# Nanobody changes at the interface with a RelE/ParE family toxin

The target is a type II toxin-antitoxin system RelE/ParE family toxin from Alphaproteobacteria.

Target sequence: MGWVVEFLNVEVRHELEAQPKDILANFLRISRLIEAHGLQKVHEPYVKHLEGRLWEMRMKGRDGIARAVYVTAAERRVVIVRVFTKKTQKTPRSEIELALKRAKEVL

Starting nanobody, numbered sequentially along its chain: EVQLVESGGGLVQPGRSLTLSCAASGSISGIKFKGWYRQAPGKQRELVAAIDDTSIYYADSVKGRFTISRDNAKNSIYLQMNSLRPEDTALYYCARAYGFSVLNEYWGQGTQVTVSS

This is the structural model for those sequences.
Amino acid sequence: MGWVVEFLNVEVRHELEAQPKDILANFLRISRLIEAHGLQKVHEPYVKHLEGRLWEMRMKGRDGIARAVYVTAAERRVVIVRVFTKKTQKTPRSEIELALKRAKEVL
Amino acid sequence: EVQLVESGGGLVQPGRSLTLSCAASGSISGIKFKGWYRQAPGKQRELVAAIDDTSIYYADSVKGRFTISRDNAKNSIYLQMNSLRPEDTALYYCARAYGFSVLNEYWGQGTQVTVSS
Repeated sequence: MGWVVEFLNVEVRHELEAQPKDILANFLRISRLIEAHGLQKVHEPYVKHLEGRLWEMRMKGRDGIARAVYVTAAERRVVIVRVFTKKTQKTPRSEIELALKRAKEVL
Repeated sequence: EVQLVESGGGLVQPGRSLTLSCAASGSISGIKFKGWYRQAPGKQRELVAAIDDTSIYYADSVKGRFTISRDNAKNSIYLQMNSLRPEDTALYYCARAYGFSVLNEYWGQGTQVTVSS
């Protein structure tokens, strides 16, 4: 009985799949750490709180850092609700609002 | 173990239609992602359409022309391809993944679609 990482839907899964392969590898590495050892064992710089229910997973690659925005849900689930790459340090307000809207689907 | 078998590919003229099928056998518990990919010669494989319990995705290049559907009783997904163009020529694969994975666990061998005058 451990933690599970999952996607909200096929659109979110595709947002991640569309990232460069080194980003994908880092996502899988972080996700395996969460599933094997529990979310409580994964700290900054890998995960960071954003706002309300929202957290972000940070995946480094050669050309920058992608963000996977997630929420935690019942039964030790990490549900990815948005994946994007940004050129700036701050998460754009539009990304936060989209992720908050999607997070309403997660119980 | 899960096995995926595609069928329905072929040679067709531009403007015509084809339906691809992908049947799954074996234990499919926990598989939520089902998708169609294609790879044209010299190009990277791309996601064309995907379906899970609640949503459907289409690549922009096929929206309005292609439709993904499923028949859970037959453990099958389908890709209806209308208004086919030469640019749709590719080897089409079905793939499946567990709900928490971006790494597709199972792939079919592919079925060729060729759109040519």

All structures and binding outcomes here are computed predictions, not experimental measurements.

## The surface facing target V10

The first candidate, A50W in the binder's CDR2, is a far poorer predicted binder than its parent, the starting design. A50 rests against target V10, whereas with tryptophan the nanobody cannot be placed reliably on the target. A space suited to a methyl group probably cannot hold an indole ring, and alanine stays.

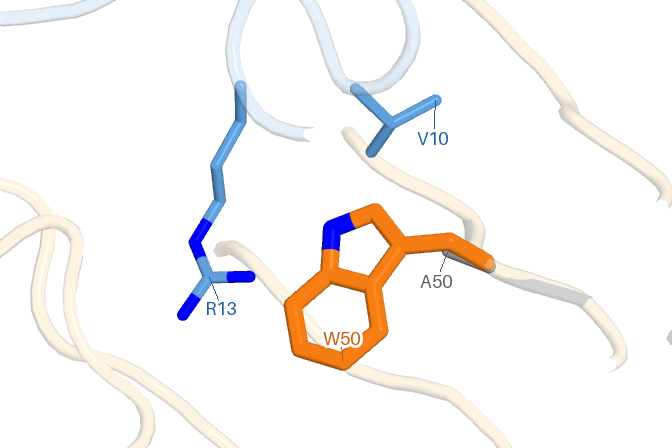
A50W laid onto the parent's pose, with the old side chain in gray, the new one in orange, and target V10 and R13 in blue. Each close-up shows one of several predicted models, with close polar atoms joined by dashes; the text goes by what most predictions agree on, which may be fewer bonds.

F33M, in CDR1, also ranks far below the parent and is dropped. The F33 ring lies against target V10 and R13, and the methionine candidate has no dependable modelled complex. Methionine is still hydrophobic, so the ring's flat, rigid shape may be what this surface needs.

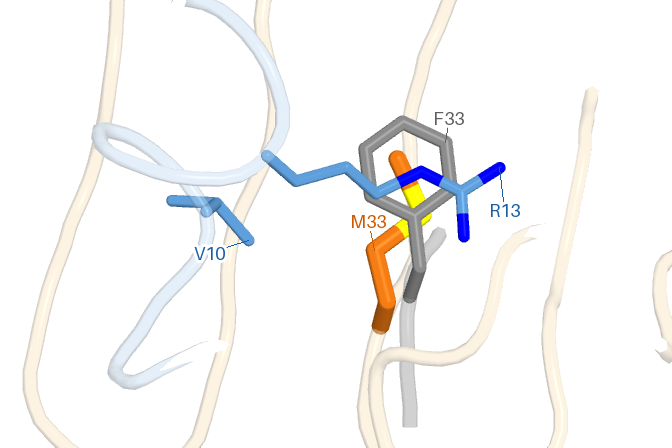
F33M beside target V10 and R13.

## The CDR3 loop and the CDR2 edge

L103F, in CDR3, is predicted to strengthen binding. Leucine only grazes target R13, while phenylalanine settles against target L28 on a helix. Elsewhere, binder Y57 gains contact with target E11, and binder D52 loses its hydrogen bond to the backbone of target V10. The added hydrophobic packing plausibly outweighs that loss, and this candidate becomes the parent.

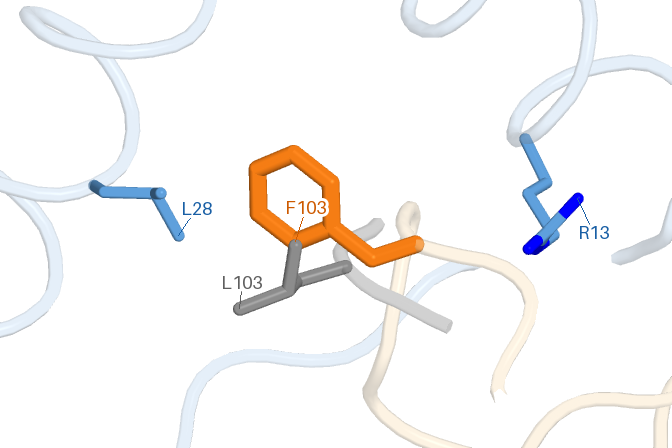
L103F with target R13 and L28.

S101D ranks about level with the parent and is not kept. Both residues hydrogen-bond to target R13 through their own backbone, which may be why the side chain matters little. Additional packing by binder Y57, F100 and F103 brings no clear predicted benefit.

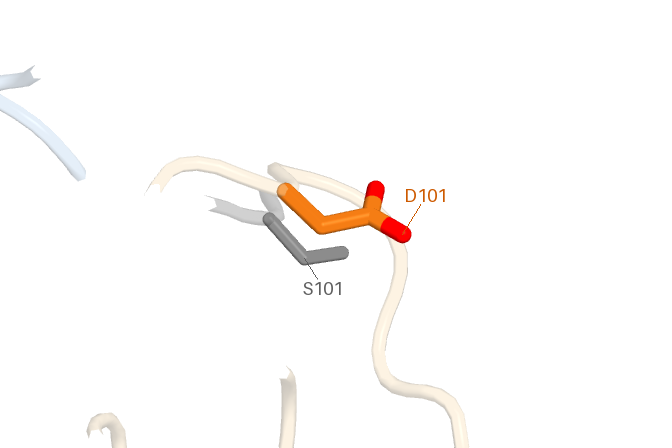
S101D, with no target residue near enough to be drawn.

S55R, in CDR2, scores far below the parent. Serine touches target N9 and hydrogen-bonds to the backbone of target V10; arginine keeps the N9 contact but trades the bond for salt bridges with target E11 and E105. Binder D52 and F100 gain contacts, while binder V102 loses its hold on target R13 and L16. The salt bridges apparently do not compensate for the lost bond and the altered CDR3 contacts, so serine remains.

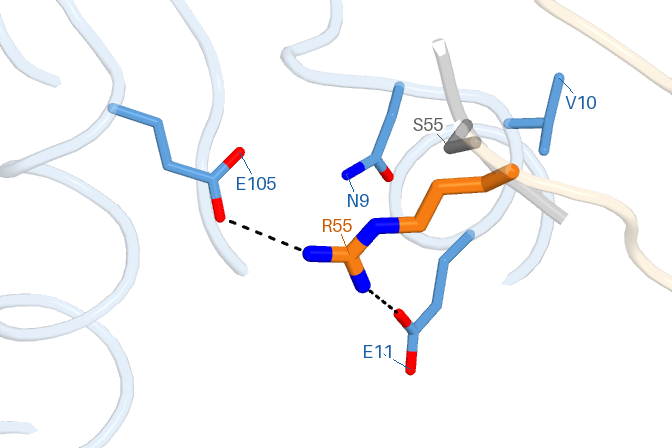
S55R with target N9, V10, E11 and E105.

I51V, also in CDR2, is a poorer predicted binder than the parent and is set aside. Either side chain only brushes target V10. Binder F103 gains contact with target L24 and binder Y57 loses target E11, but these shifts do not clearly explain the decline.

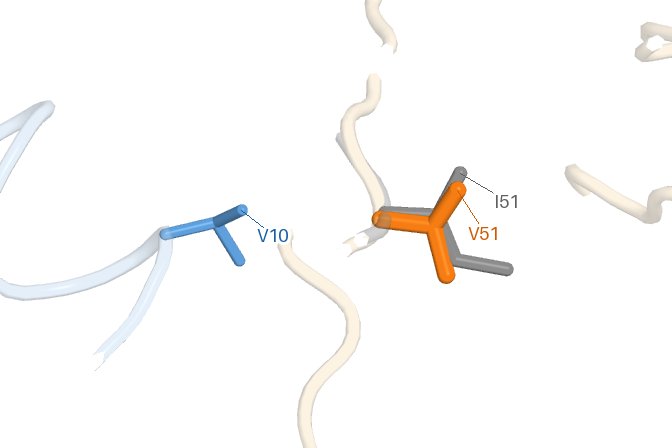
I51V near target V10.

N104D, in CDR3, is predicted to weaken binding greatly. Asparagine hydrogen-bonds to target R13, whereas aspartate makes no stable target contact, although its charge might be expected to suit arginine. The hydrogen bonds from binder S55 to target V10 and from binder V102 to target R13 also disappear. The neutral amide may help hold the loop in position, and it is retained.

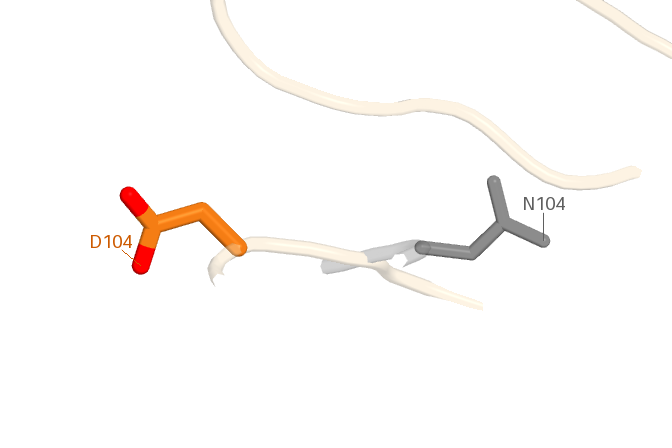
N104D, with the old binder laid onto the new pose and no target residue near enough to be drawn.

## The target strand around F7 and the adjoining helices

F100N, in CDR3, ranks far higher than the parent. Phenylalanine only skims target V5 and F7, while asparagine pairs backbone to backbone with F7 and hydrogen-bonds to the backbone of target L8. In the binder's framework, Q44 now bonds to the backbone of target Q19 and touches target K21, though some contacts go, including the bond from binder V102 to target R13. A smaller, polar residue may let CDR3 lie along the target strand and satisfy its exposed backbone groups. The parent now carries L103F+F100N.

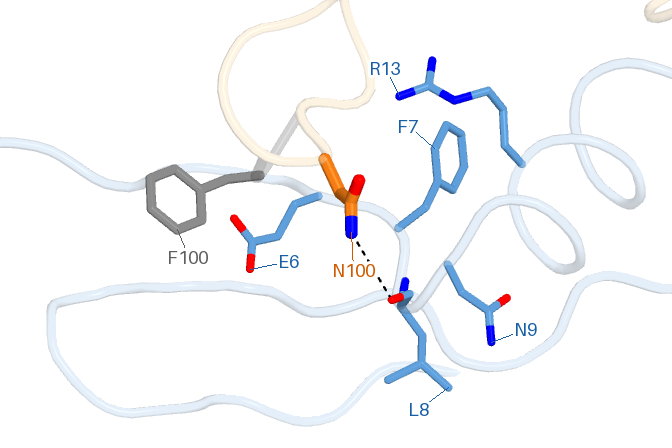
F100N with target E6, F7, L8, N9 and R13, the old binder laid onto the new pose.

F33L scores far below this parent and is discarded. Leucine still meets target V10 and R13, although binder Q44 loses its bond to target Q19. A branched aliphatic group probably fits less well than a flat ring, which can also interact favorably with arginine's positive charge.

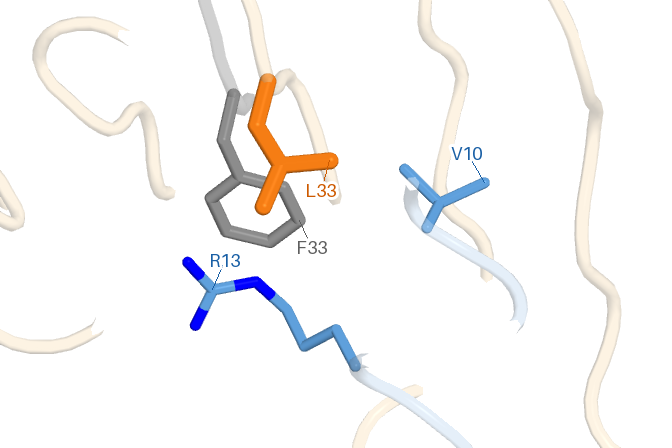
F33L beside target V10 and R13.

V102M, in CDR3, makes a much poorer predicted binder. In the parent, valine pairs its backbone with that of target V5 and nestles among target V5, E6, F7 and F27. Methionine keeps F7 and F27 but gives up the pairing, reaching target L28 and S31 instead, and binder Q44 loses its contacts with target Q19 and K21. Valine, which stays, is short and favors strand geometry; the longer chain may draw the loop away from the target strand.

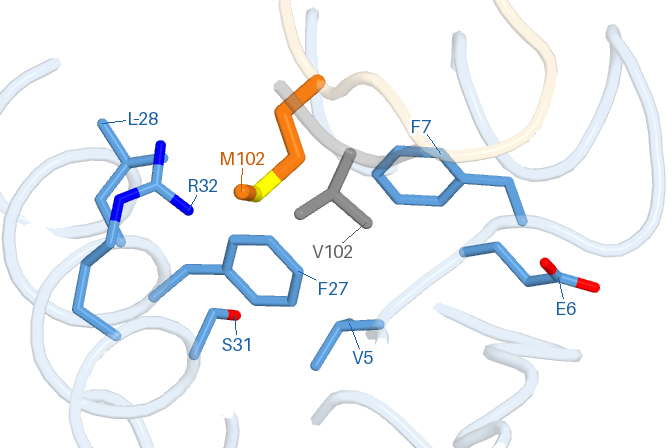
V102M among target V5, E6, F7, F27, L28, S31 and R32.

I51V, now made on the L103F+F100N parent, ranks higher. Position 51 again makes only glancing contact with target V10, and binder S55 regains contact with target N9. The effect is probably indirect, and the contacts do not establish why the same change ranks lower before F100N is present. The parent becomes L103F+F100N+I51V.

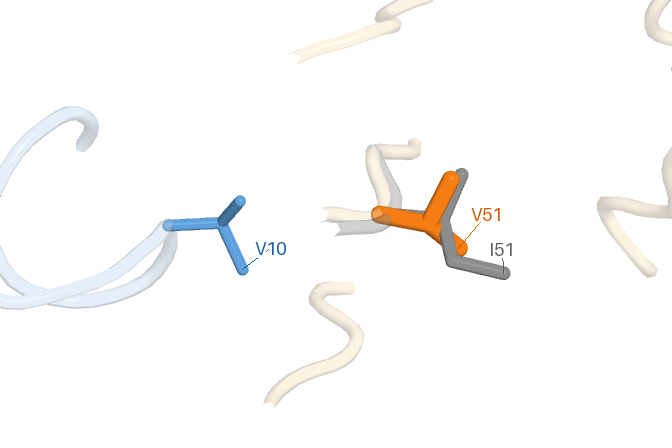
I51V near target V10.

N100S is predicted to weaken binding sharply and is not adopted. Serine preserves the backbone pairing with target F7, and the only contact lost is between binder S55 and target N9. That hardly explains so large a drop, but it suggests that being small and polar is not enough at position 100.

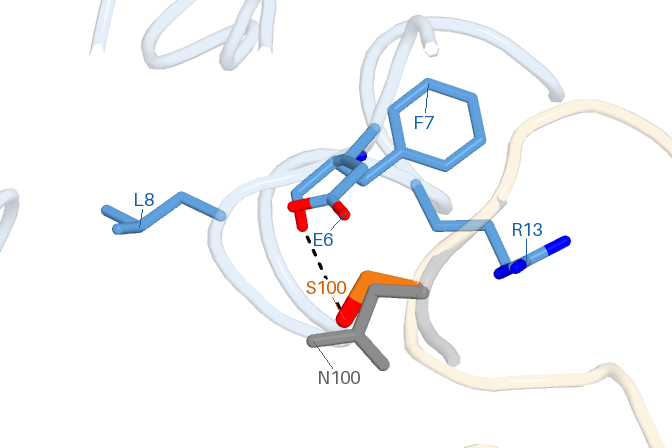
N100S with target E6, F7, L8 and R13.

## The patch from target N9 to R13

A97W, at the base of CDR3, ranks far lower than the parent. Alanine scarcely reaches target R13, whereas tryptophan presses against it, and binder F33 and D52 gain contacts. However, binder Q44 and S55 lose their bonds to the target backbone, and binder Y57 leaves target V10. The bulky ring probably displaces the surrounding interface, so alanine is kept.

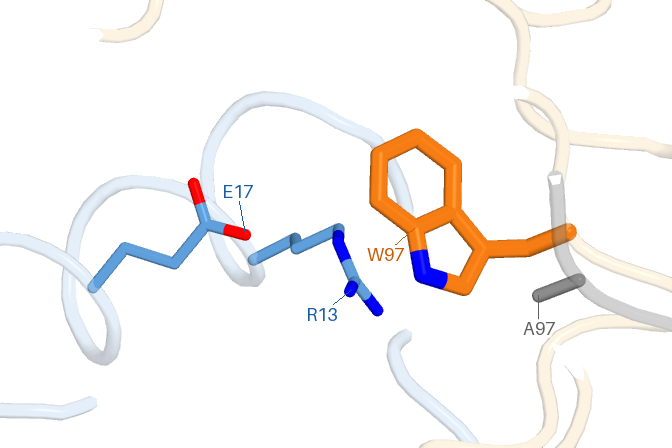
A97W with target R13 and E17.

With F33Y, the candidate scores far below the parent and is rejected. Tyrosine retains the contacts with target V10 and R13, but binder A50 parts from target V10 and binder S55 from target N9, while binder Q44 and N104 gain contacts. The added hydroxyl may crowd this patch or be costly to bury.

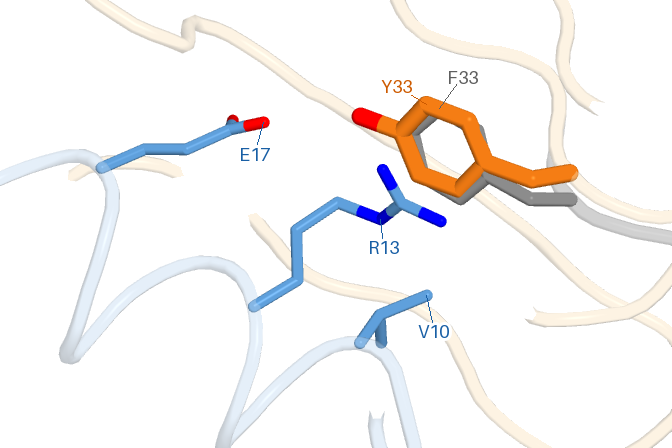
F33Y with target V10, R13 and E17.

F33K is a far poorer predicted binder, leaving the parent unchanged. Where phenylalanine covers target V10 and R13, lysine yields no reliable binding arrangement. It removes the ring and would put a positive charge beside a hydrophobic valine and an arginine, both likely to be unfavorable.

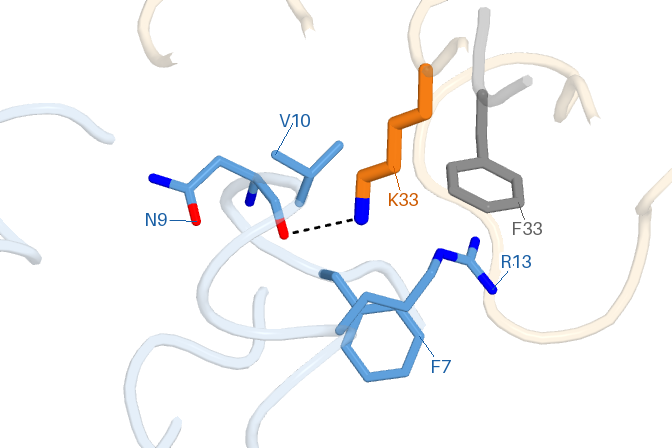
F33K with target F7, N9, V10 and R13.

S55L ranks lower than the parent and is not carried forward. Leucine still touches target N9, which binder D52 now also contacts, but the hydrogen bond to the backbone of target V10 is gone. Arginine loses the same bond, which suggests that serine's small hydroxyl-bearing side chain is the useful feature.

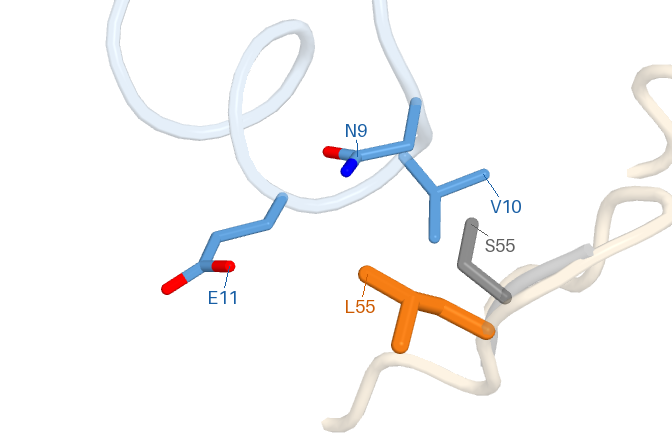
S55L with target N9, V10 and E11.

## The whole interface

The best design carries I51V+F100N+L103F. It ranks far above the starting design, and its interface is predicted with confidence.

Final sequence: EVQLVESGGGLVQPGRSLTLSCAASGSISGIKFKGWYRQAPGKQRELVAAVDDTSIYYADSVKGRFTISRDNAKNSIYLQMNSLRPEDTALYYCARAYGNSVFNEYWGQGTQVTVSS

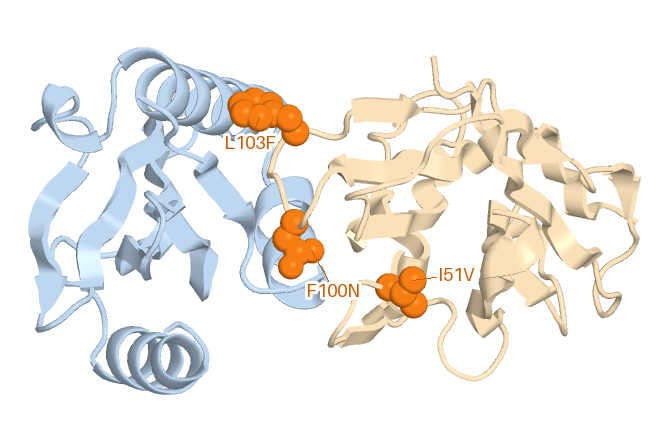
The whole final complex, with the target in pale blue, the binder in pale orange, and the side chains changed by I51V+F100N+L103F as orange spheres.

The predictions favor a CDR3 that pairs its backbone with the target strand at V5 and F7, using asparagine at binder position 100 and a compact valine at 102. They also favor phenylalanine at 103, which in the final model lies against target L28, S31, R32 and E35. Toward target R13, binder position 104 does better with a neutral amide than with aspartate, while 101, which bonds through its backbone, tolerates aspartate in the parent tested.

Around target V10 and R13, the preferred binder residues are phenylalanine at 33, small alanines at 50 and 97, and a hydrogen-bonding serine at 55. Valine at 51 is favored only in the parent that already carries F100N. Binder Y37, Q44, L47, D52 and Y57 complete the modelled interface, but no candidate tests them.

The predictions argue against tryptophan at 50 or 97, long side chains at 55 or 102, serine or phenylalanine at 100, and every replacement tried at 33, even tyrosine. A new salt bridge or extra packing does not by itself make a better predicted binder, particularly when it costs a hydrogen bond to the target's backbone.